Side-chain substitutions in a minibinder against cyanelle ATP synthase subunit delta

The target is the cyanelle ATP synthase subunit delta of Cyanophora paradoxa.

Target sequence: MKQSAVVSKITQPYAEALLEMAQKYDIVETVNNDITLILNCLQNSTKLQQFLANPLVKKSSKKNFFEKTLAKEIHPYTFKFLLLVIDRGRISCLEIIAQKYQSLILKLTKTELAEVVTAVPLSSEQEAALNNIIKELTNANEVKLVFKIDQNLIGGFIINIGSKVVDASLLGQLLRIGNYLGLETV

Starting minibinder sequence: DEDEENKKLISEIVEMIFDMDDDNEEVLEAIAEEQVSEFGDEEERRNALIQLRVAIKLKKFLEEQKKSQ

This is the structural model for those sequences.
């Protein structure tokens, strides 16, 4: 689905406001769990999406629905945020707002999973240097390294970054890392 | 990918709930509880049940609006 630039501009401030509130009260993860539940509800029910997007449904009816369904299951501040979104006439964008909040959390806690395959074990110094290089290359706050030994590996090492993302220039990244560490790359 | 399979299952149960002729909320909740009884761990089962309860409440709410016109 294409997101228009207009929808992105409208929804981003709501996601940022939610993150700012969550940081102020130190409930970032709690709010993230609530947002994930809400997103799952929306993604699993087209009728819910249609209900919330229907302009003929009064704001009070949408608020009452959330009060009867989610108010007891989520943090009160997450619930107040839902009411705010309804009041501002943006509840039809709730799915996109929730996705943007999750994206902001990933950037905030950005943890990259990197699989490192080498012909021989790396030293502790090499592991630390690699961790720092991958952090720099990915702009990650934390990198989790998973090491594998492949005695059949002809080059010095292979690095796989991002389990969900197709890395379009992984070879280029491997060449830069290999040159920095003084190892041959694949 | 367990998460993707669970999402598909929950979505199918939501569709089943809306397709049923039975309006009784207690019956729908009992069916929802049965459908998720073999679900992952306790937290996954609890979260799935909340999602199904939201669907049940929406079904009842929409039926109430039709009656009220």
């Amino acid at each position: 689905m294409k997101q228009s630039a207009v929808v992105s501009k409208i929804t981003q401030p709501y996601a940022e406001a939610l993150l700012e509130m969550a940081q102020k009260y130190d409930i970032v993860e709690t709010v993230n769990n609530d947002i994930t539940l809400i997103l799952n509800c929306l993604q699993n029910s087209t009728k819910l999406q249609q209900f919330l997007a229907n302009p003929l449904v009064k704001k009070s009816s949408k608020k009452n629905f959330f009060e009867k369904t989610l108010a007891k299951e989520i943090h009160p501040y997450t619930f107040k945020f839902l009411l705010l979104v309804i009041d501002r006439g943006r509840i039809s964008c709730l799915e996109i707002i929730a996705q943007k909040y999750q994206s902001l959390i990933l950037k905030l806690t950005k943890t990259e999973l990197a699989e490192v395959v080498t012909a021989v074990p790396l030293s502790s110094e090499q592991e630390a240097a690699l961790n720092n290089i991958i952090k720099e290359l990915t702009n990650a706050n934390e990198v989790k390294l998973v090491f594998k030994i492949d005695q059949n590996l002809i080059g010095g090492f292979i690095i796989n970054i991002g389990s969900k993302v197709v890395d379009a220039s992984l070879l280029g990244q491997l060449l830069r890392i290999g040159n920095y560490l003084g190892l041959e790359t694949v | 990918d367990e998460d993707e399979e669970n999402k598909k299952l929950i979505s199918e149960i939501v569709e089943m709930i809306f397709d049923m002729d039975d309006d009784n909320e207690e019956v729908l909740e009992a069916i929802a509880e049965e459908q998720v009884s073999e679900f992952g761990d306790e937290e996954e089962r609890r979260n799935a049940l909340i999602q199904l309860r939201v669907a049940i409440k929406l079904k009842k709410f929409l039926e109430e609006q039709k009656k009220s016109q």

All structures and changes in binding described here are computational predictions, not measurements.

1. The first variant changes binder Lys7 to Asn and Phe18 to Tyr in helix 1, and Leu58 to Tyr and Leu62 to Phe in helix 3. Lys7 grazes target Asn40 and Asn44, Phe18 rests on target Lys47, Leu58 sits against target Lys47, Leu48, Phe51 and Phe65, and Leu62 just reaches Phe51. Predicted affinity falls relative to the starting design, which remains the running best. No reliable binding pose emerges. Crowding of a largely nonpolar site by Tyr58 is plausible, but the substitutions cannot be separated.

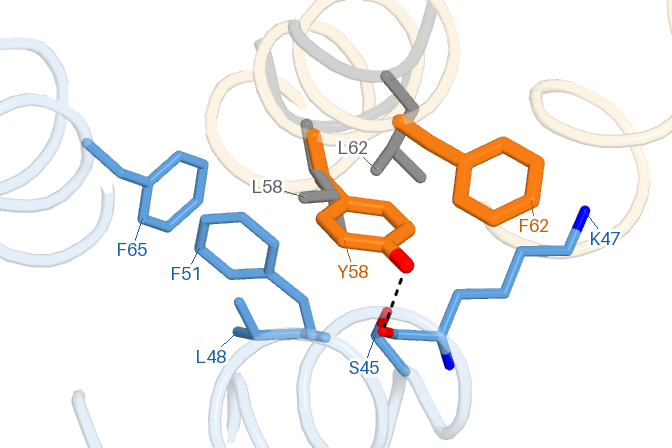
Leu58 to Tyr and Leu62 to Phe, with old side chains in gray, new ones in orange and target residues, including Lys47, Leu48, Phe51 and Phe65, in blue. The close-ups each come from a single predicted structure, whose polar contacts are dashed; only those that persist from model to model count as bonds in the text.

2. The single substitution Leu62 to Arg replaces a binder residue at the edge of target Phe51. It is predicted to be neutral and is not retained. Arg62 lies against target Lys47, so any benefit from packing may be offset by repulsion between the positive charges.

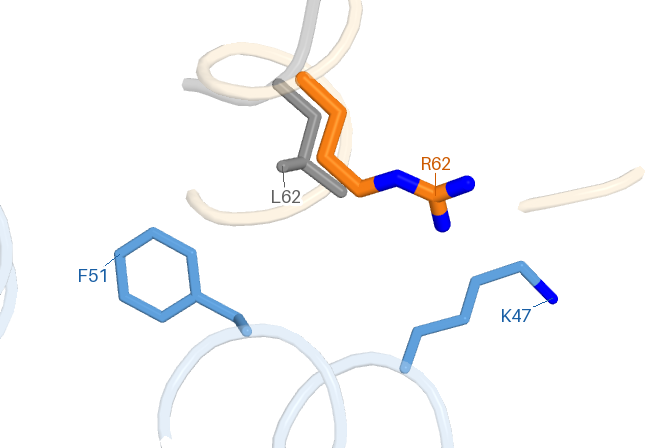
Leu62 to Arg, shown with target Lys47 and Phe51.

3. In binder helix 3, Ile50 to Lys is paired with Gln51 to Leu. Ile50 contacts target Leu37 and Glu73, while Gln51 lies against target Asn40 and Cys41 and hydrogen-bonds to Asn44. The modelled interaction gets weaker, and the starting design stands. The variant cannot be placed with confidence. Leucine cannot make the hydrogen bond, and lysine brings a charge beside a nonpolar residue, so either could contribute.

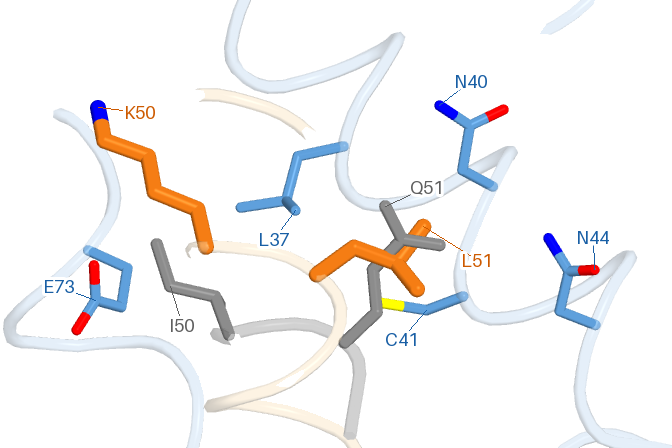
Gln51 to Leu and Ile50 to Lys, with target Leu37, Asn40, Cys41, Asn44 and Glu73.

4. This variant combines Phe18 to Ile, at the binder's contact with target Lys47, and Gln51 to Leu, at its contact with target Asn40, Cys41 and Asn44. The pair is predicted to be deleterious and is discarded. Again there is no dependable pose. The leucine shared with variant 3 suggests that position 51 needs a polar group, although neither variant isolates it.

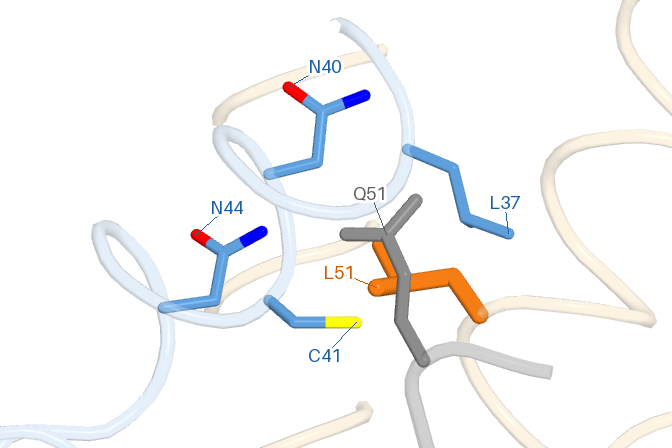
Gln51 to Leu beside target Leu37, Asn40, Cys41 and Asn44.

5. Lys7 to Asn is now made alone, where binder helix 1 only brushes target Asn40 and Asn44. Predicted affinity rises sharply, and this variant becomes the running best. Asn7 settles against target Asn44 and hydrogen-bonds to it, and binder Ser11 also comes into contact with Asn44. A short amide, able to donate and accept hydrogen bonds, probably suits this neutral polar patch better than a long, flexible cation. The loss in variant 1 therefore seems to stem from the accompanying substitutions.

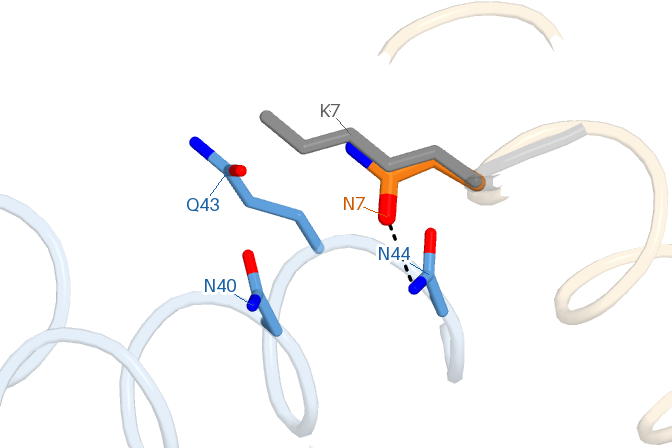
Lys7 to Asn, with target Asn40, Gln43 and Asn44.

6. Val14 to Ile in binder helix 1 accompanies Gln51 to Asn, Val54 to Met and Lys57 to Val in helix 3. Beforehand, Val14 touches target Ser45, Gln51 meets target Asn40, Cys41 and Asn44, Val54 touches target Phe65, and Lys57 touches target Thr69. The modelled interaction gets stronger, and all four are carried forward. Met54 spans target Cys41, Phe65, Thr69 and Leu70, while Val57 covers Phe65 and Thr69. Ile14 extends to target Asn44, to which Asn51 keeps a hydrogen bond and binder Ser11 gains one. Binder Phe61 also picks up target Asn64 and Phe65. Fuller nonpolar packing around Phe65 is a likely reason, though no single substitution can be credited.

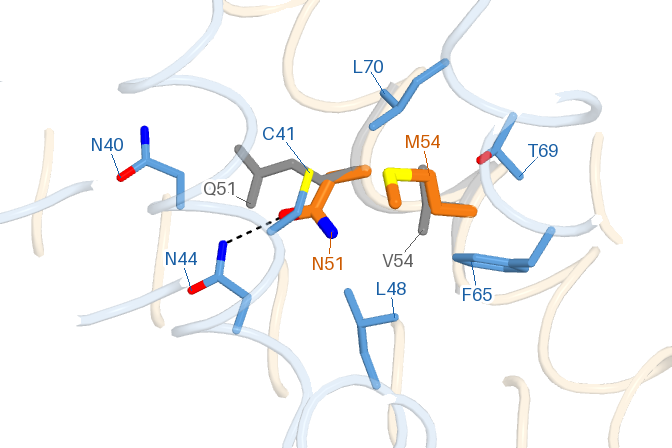
Val54 to Met and Gln51 to Asn, with target residues including Cys41, Asn44, Phe65, Thr69 and Leu70.

7. The binder next receives Ile10 to Val, Ile14 to Met, Met54 to Phe and Leu58 to Ile. Both original isoleucines contact target Asn44, with Ile14 also on Ser45. Met54 and Leu58 share target Phe65, the former also reaching Cys41, Thr69 and Leu70, the latter Lys47, Leu48 and Phe51. Predicted affinity falls steeply, leaving variant 6 as the running best. No credible pose is found. Since every replacement is still hydrophobic, side-chain shape appears to matter: a rigid ring or a branch near the backbone may not fit where methionine or leucine does.

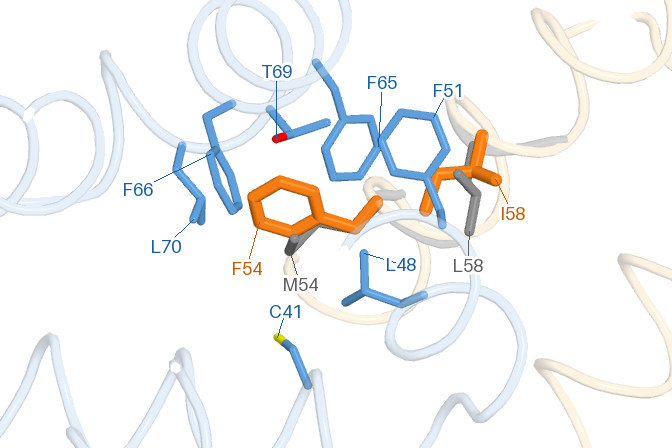
Met54 to Phe and Leu58 to Ile, laid onto the earlier design's pose, with target residues including Cys41, Leu48, Phe51, Phe65 and Leu70.

8. Lys66 to Ala shortens a residue near the end of binder helix 3 that has no persistent contact with the target. Predicted affinity is essentially unchanged, and the substitution is not kept. Ala66 is likewise out of contact, which probably explains the tolerance. A hydrogen bond appears between binder Arg46 and the backbone of target Glu73, without evident benefit.

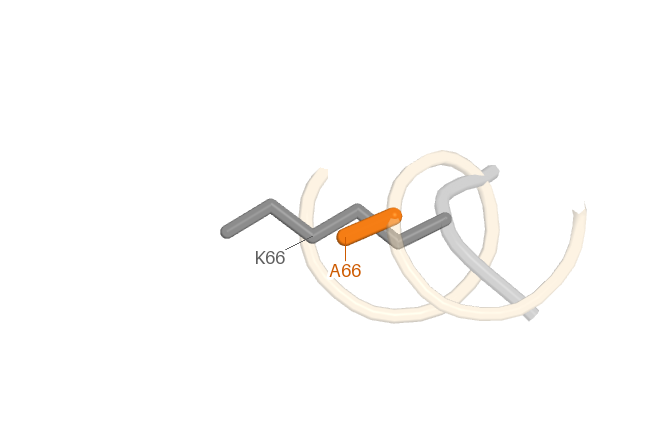
Lys66 to Ala, with no target residue near enough to be drawn.

9. Ile14 to His and Gln65 to Trp alter opposite ends of the binder's sequence. Ile14 lies on target Asn44 and Ser45, whereas Gln65 only skims target Phe51 and Val57. The combination is predicted to be deleterious and is set aside. Trp65 rests on target Leu56 and Val57, and the bond from binder Arg46 to target Glu73 appears again, but His14 scarcely reaches its former partners. Lost packing at position 14 may outweigh the new peripheral contact, although the tryptophan could carry its own cost.

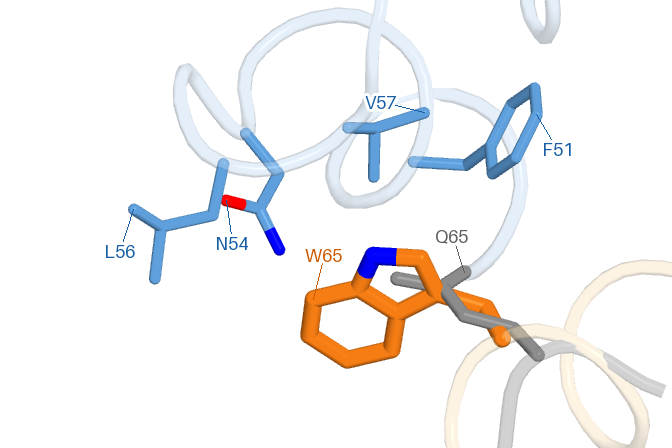
Gln65 to Trp beside target Phe51, Asn54, Leu56 and Val57.

10. This variant makes the binder substitutions Ile10 to Val, Asn47 to Lys, Asn51 to Val and Leu58 to Asp. Ile10 touches target Asn44, Asn47 touches target Leu37, Asn51 engages target Cys41 and Asn44, and Leu58 lies among target Lys47, Leu48, Phe51 and Phe65. The modelled interaction gets much weaker, so none is retained. The binding geometry is too uncertain to interpret. Burying a carboxylate at position 58 would be costly, and valine cannot hydrogen-bond through its side chain at 51, but both explanations are inferences.

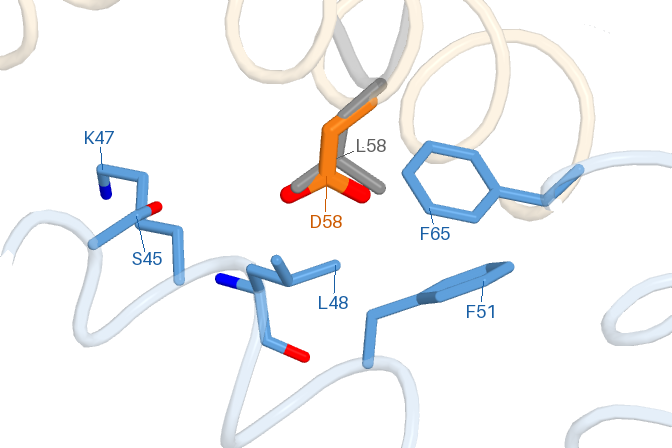
Leu58 to Asp, with target Ser45, Lys47, Leu48, Phe51 and Phe65.

11. Phe61 to Tyr and Leu62 to Tyr change neighbours in binder helix 3. In the running best, Phe61 contacts target Phe51, Asn64, Phe65 and Lys68, and Leu62 contacts target Lys47. The pair is predicted to be beneficial, giving a new running best. Tyr61 lies against target Phe51 and Ser61, while Tyr62 only grazes Phe51. Binder Arg46 gains its hydrogen bond to the backbone of target Glu73, and binder Ile14 loses target Ser45. These contacts do not readily explain the gain, though tyrosine's hydroxyl may suit a partly exposed rim.

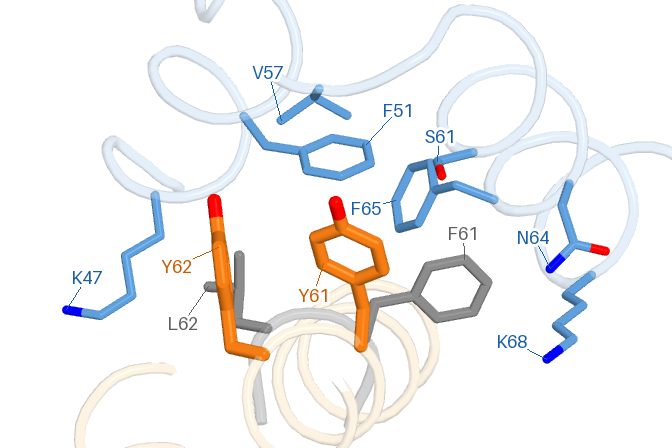
Phe61 to Tyr and Leu62 to Tyr, with target residues including Lys47, Phe51, Ser61, Asn64, Phe65 and Lys68.

12. Ile50 to Lys is made on its own, at the binder's contact with target Leu37 and Glu73. Predicted affinity falls, and isoleucine stays. Lys50 keeps both contacts and forms a salt bridge with Glu73, and binder Tyr62 closes onto target Phe51. However, binder Arg46 loses both its salt bridge to Glu73 and its hydrogen bond to that residue's backbone. The lysine seems to displace an existing partner of the glutamate while giving up a hydrophobic side chain beside Leu37.

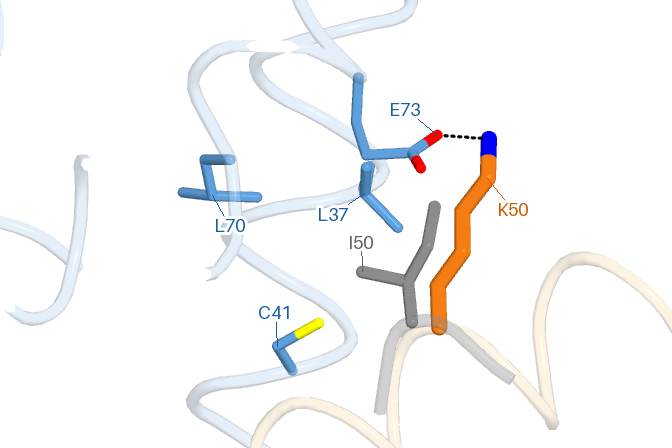
Ile50 to Lys, shown with target Leu37, Cys41, Leu70 and Glu73.

13. Ser11 to Tyr, Ile50 to Thr, Val57 to Ala and Leu58 to Phe enter the binder together. Ser11 hydrogen-bonds to the backbone of target Asn44, Ile50 meets target Leu37 and Glu73, Val57 covers target Phe65, Lys68 and Thr69, and Leu58 occupies its site by target Leu48, Phe51 and Phe65. The set is predicted to be strongly deleterious and is dropped. No trustworthy pose results. Larger rings at 11 and 58 may clash, while smaller residues at 50 and 57 may leave gaps.

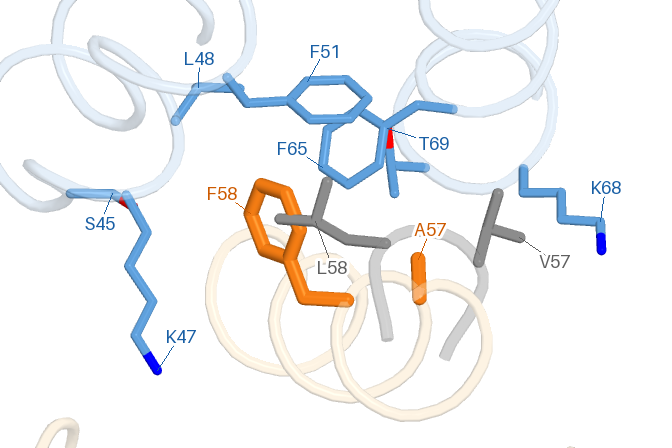
Leu58 to Phe and Val57 to Ala, with target residues including Leu48, Phe51, Phe65, Lys68 and Thr69.

14. Glu15 to Ile removes a charge from binder helix 1 at a position with no stable target contact. The modelled interaction stays about the same, and the running best is unchanged. Ile15 also finds no lasting partner, suggesting that added hydrophobicity achieves little unless it reaches the target.

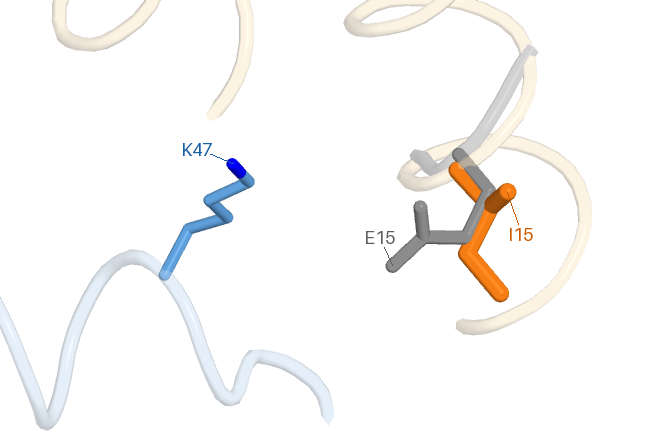
Glu15 to Ile, with target Lys47.

15. Asn51 to Asp changes a binder amide that now hydrogen-bonds to target Asn40 and Asn44 and rests on Cys41. Predicted affinity falls markedly, so asparagine is kept. Asp51 makes no consistent contact, and the binder shifts on the target. Binder Asn7 loses its hydrogen bond to Asn40, and both it and binder Ile10 lose their packing against Asn44. Aspartate is nearly the same size as asparagine, so the likely cause is the missing hydrogen-bond donor, the cost of burying a charge, or both.

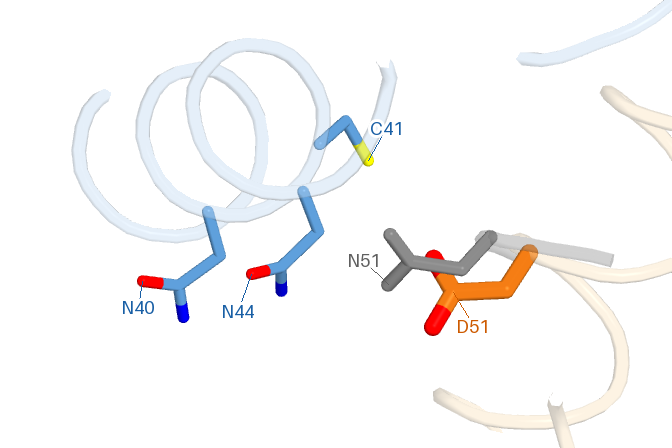
Asn51 to Asp beside target Asn40, Cys41 and Asn44.

16. Asn51 to Gln restores the binder's original residue opposite target Asn40, Cys41 and Asn44, while Met54 to Ile alters its contact with target Cys41, Phe65, Thr69 and Leu70. The modelled interaction gets weaker, and neither is adopted. Ile54 touches the same residues as methionine, and Gln51 still bonds to Asn44, but target Asn40 loses its hydrogen bonds to binder positions 51 and 7. New contacts of binder Ile14 with target Ser45 and binder Tyr62 with target Phe51 do not compensate. The longer amide may fit the polar network less well, although an effect of Ile54 cannot be excluded.

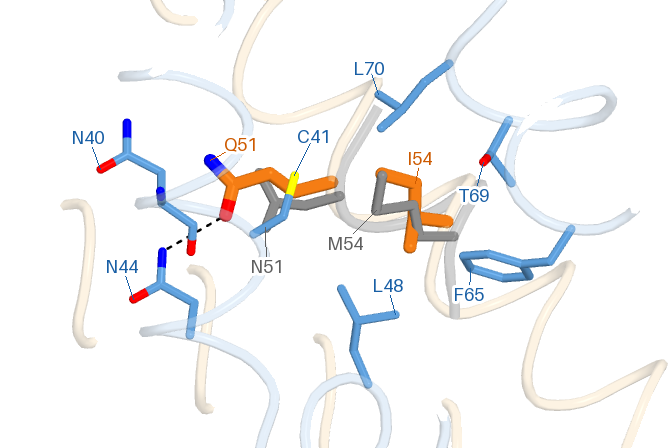
Met54 to Ile and Asn51 to Gln, with target residues including Asn40, Cys41, Asn44, Phe65, Thr69 and Leu70.

17. Asn6 to Phe in binder helix 1 is combined with Asn47 to Asp in helix 3. Asn6 has no regular target contact, whereas Asn47 now hydrogen-bonds to target Asn40. The pair is predicted to be deleterious and is not carried forward. Phe6 remains out of contact, and Asp47 lies against target Leu37 without the bond to Asn40. Losing that bond is the more apparent explanation and echoes variant 15, though the substitution is not isolated.

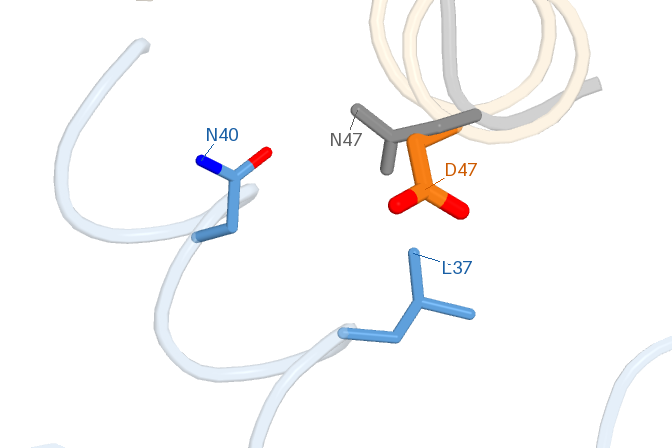
Asn47 to Asp, with target Leu37 and Asn40.

The overall best design is variant 11, which carries Lys7 to Asn, Val14 to Ile, Gln51 to Asn, Val54 to Met, Lys57 to Val, Phe61 to Tyr and Leu62 to Tyr. Its interface is modelled with confidence, and its predicted affinity is far above that of the starting design.

Final sequence: DEDEENNKLISEIIEMIFDMDDDNEEVLEAIAEEQVSEFGDEEERRNALINLRMAIVLKKYYEEQKKSQ

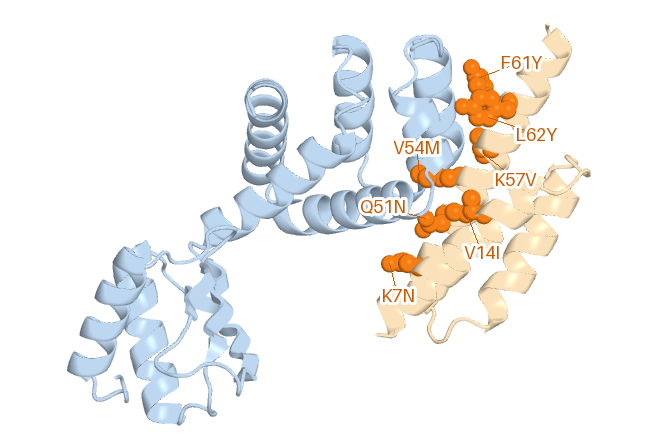
The final complex, with the target in pale blue, the binder in pale orange and side chains that differ from the starting design as orange spheres.

Against this target, the predictions favor short, neutral hydrogen-bonding side chains opposite target Asn40 and Asn44. Binder Asn7, Ser11, Asn47 and Asn51 supply them, with Ile10 and Ile14 packed alongside. Single substitutions give the firmest evidence: asparagine is strongly preferred to lysine at position 7 and to aspartate at 51.

Around target Phe51 and Phe65, the predictions favor well-fitted nonpolar side chains, namely binder Met54, Val57 and Leu58, with tyrosines at 61 and 62 on the rim and Phe18 against target Lys47. These preferences rest on grouped substitutions and are less certain individually. At target Leu37 and Glu73, the favored arrangement has binder Ile50 providing the packing and Arg46 the salt bridge.

The predictions argue against carboxylates in the binder's amide network, nonpolar residues at position 51 and a competing positive charge at 50. Leu58 is best left in place, since every variant that replaces it lacks a reliable pose, albeit always alongside other changes. Substitutions at binder positions that miss the target, such as 15 and 66, are expected to offer little.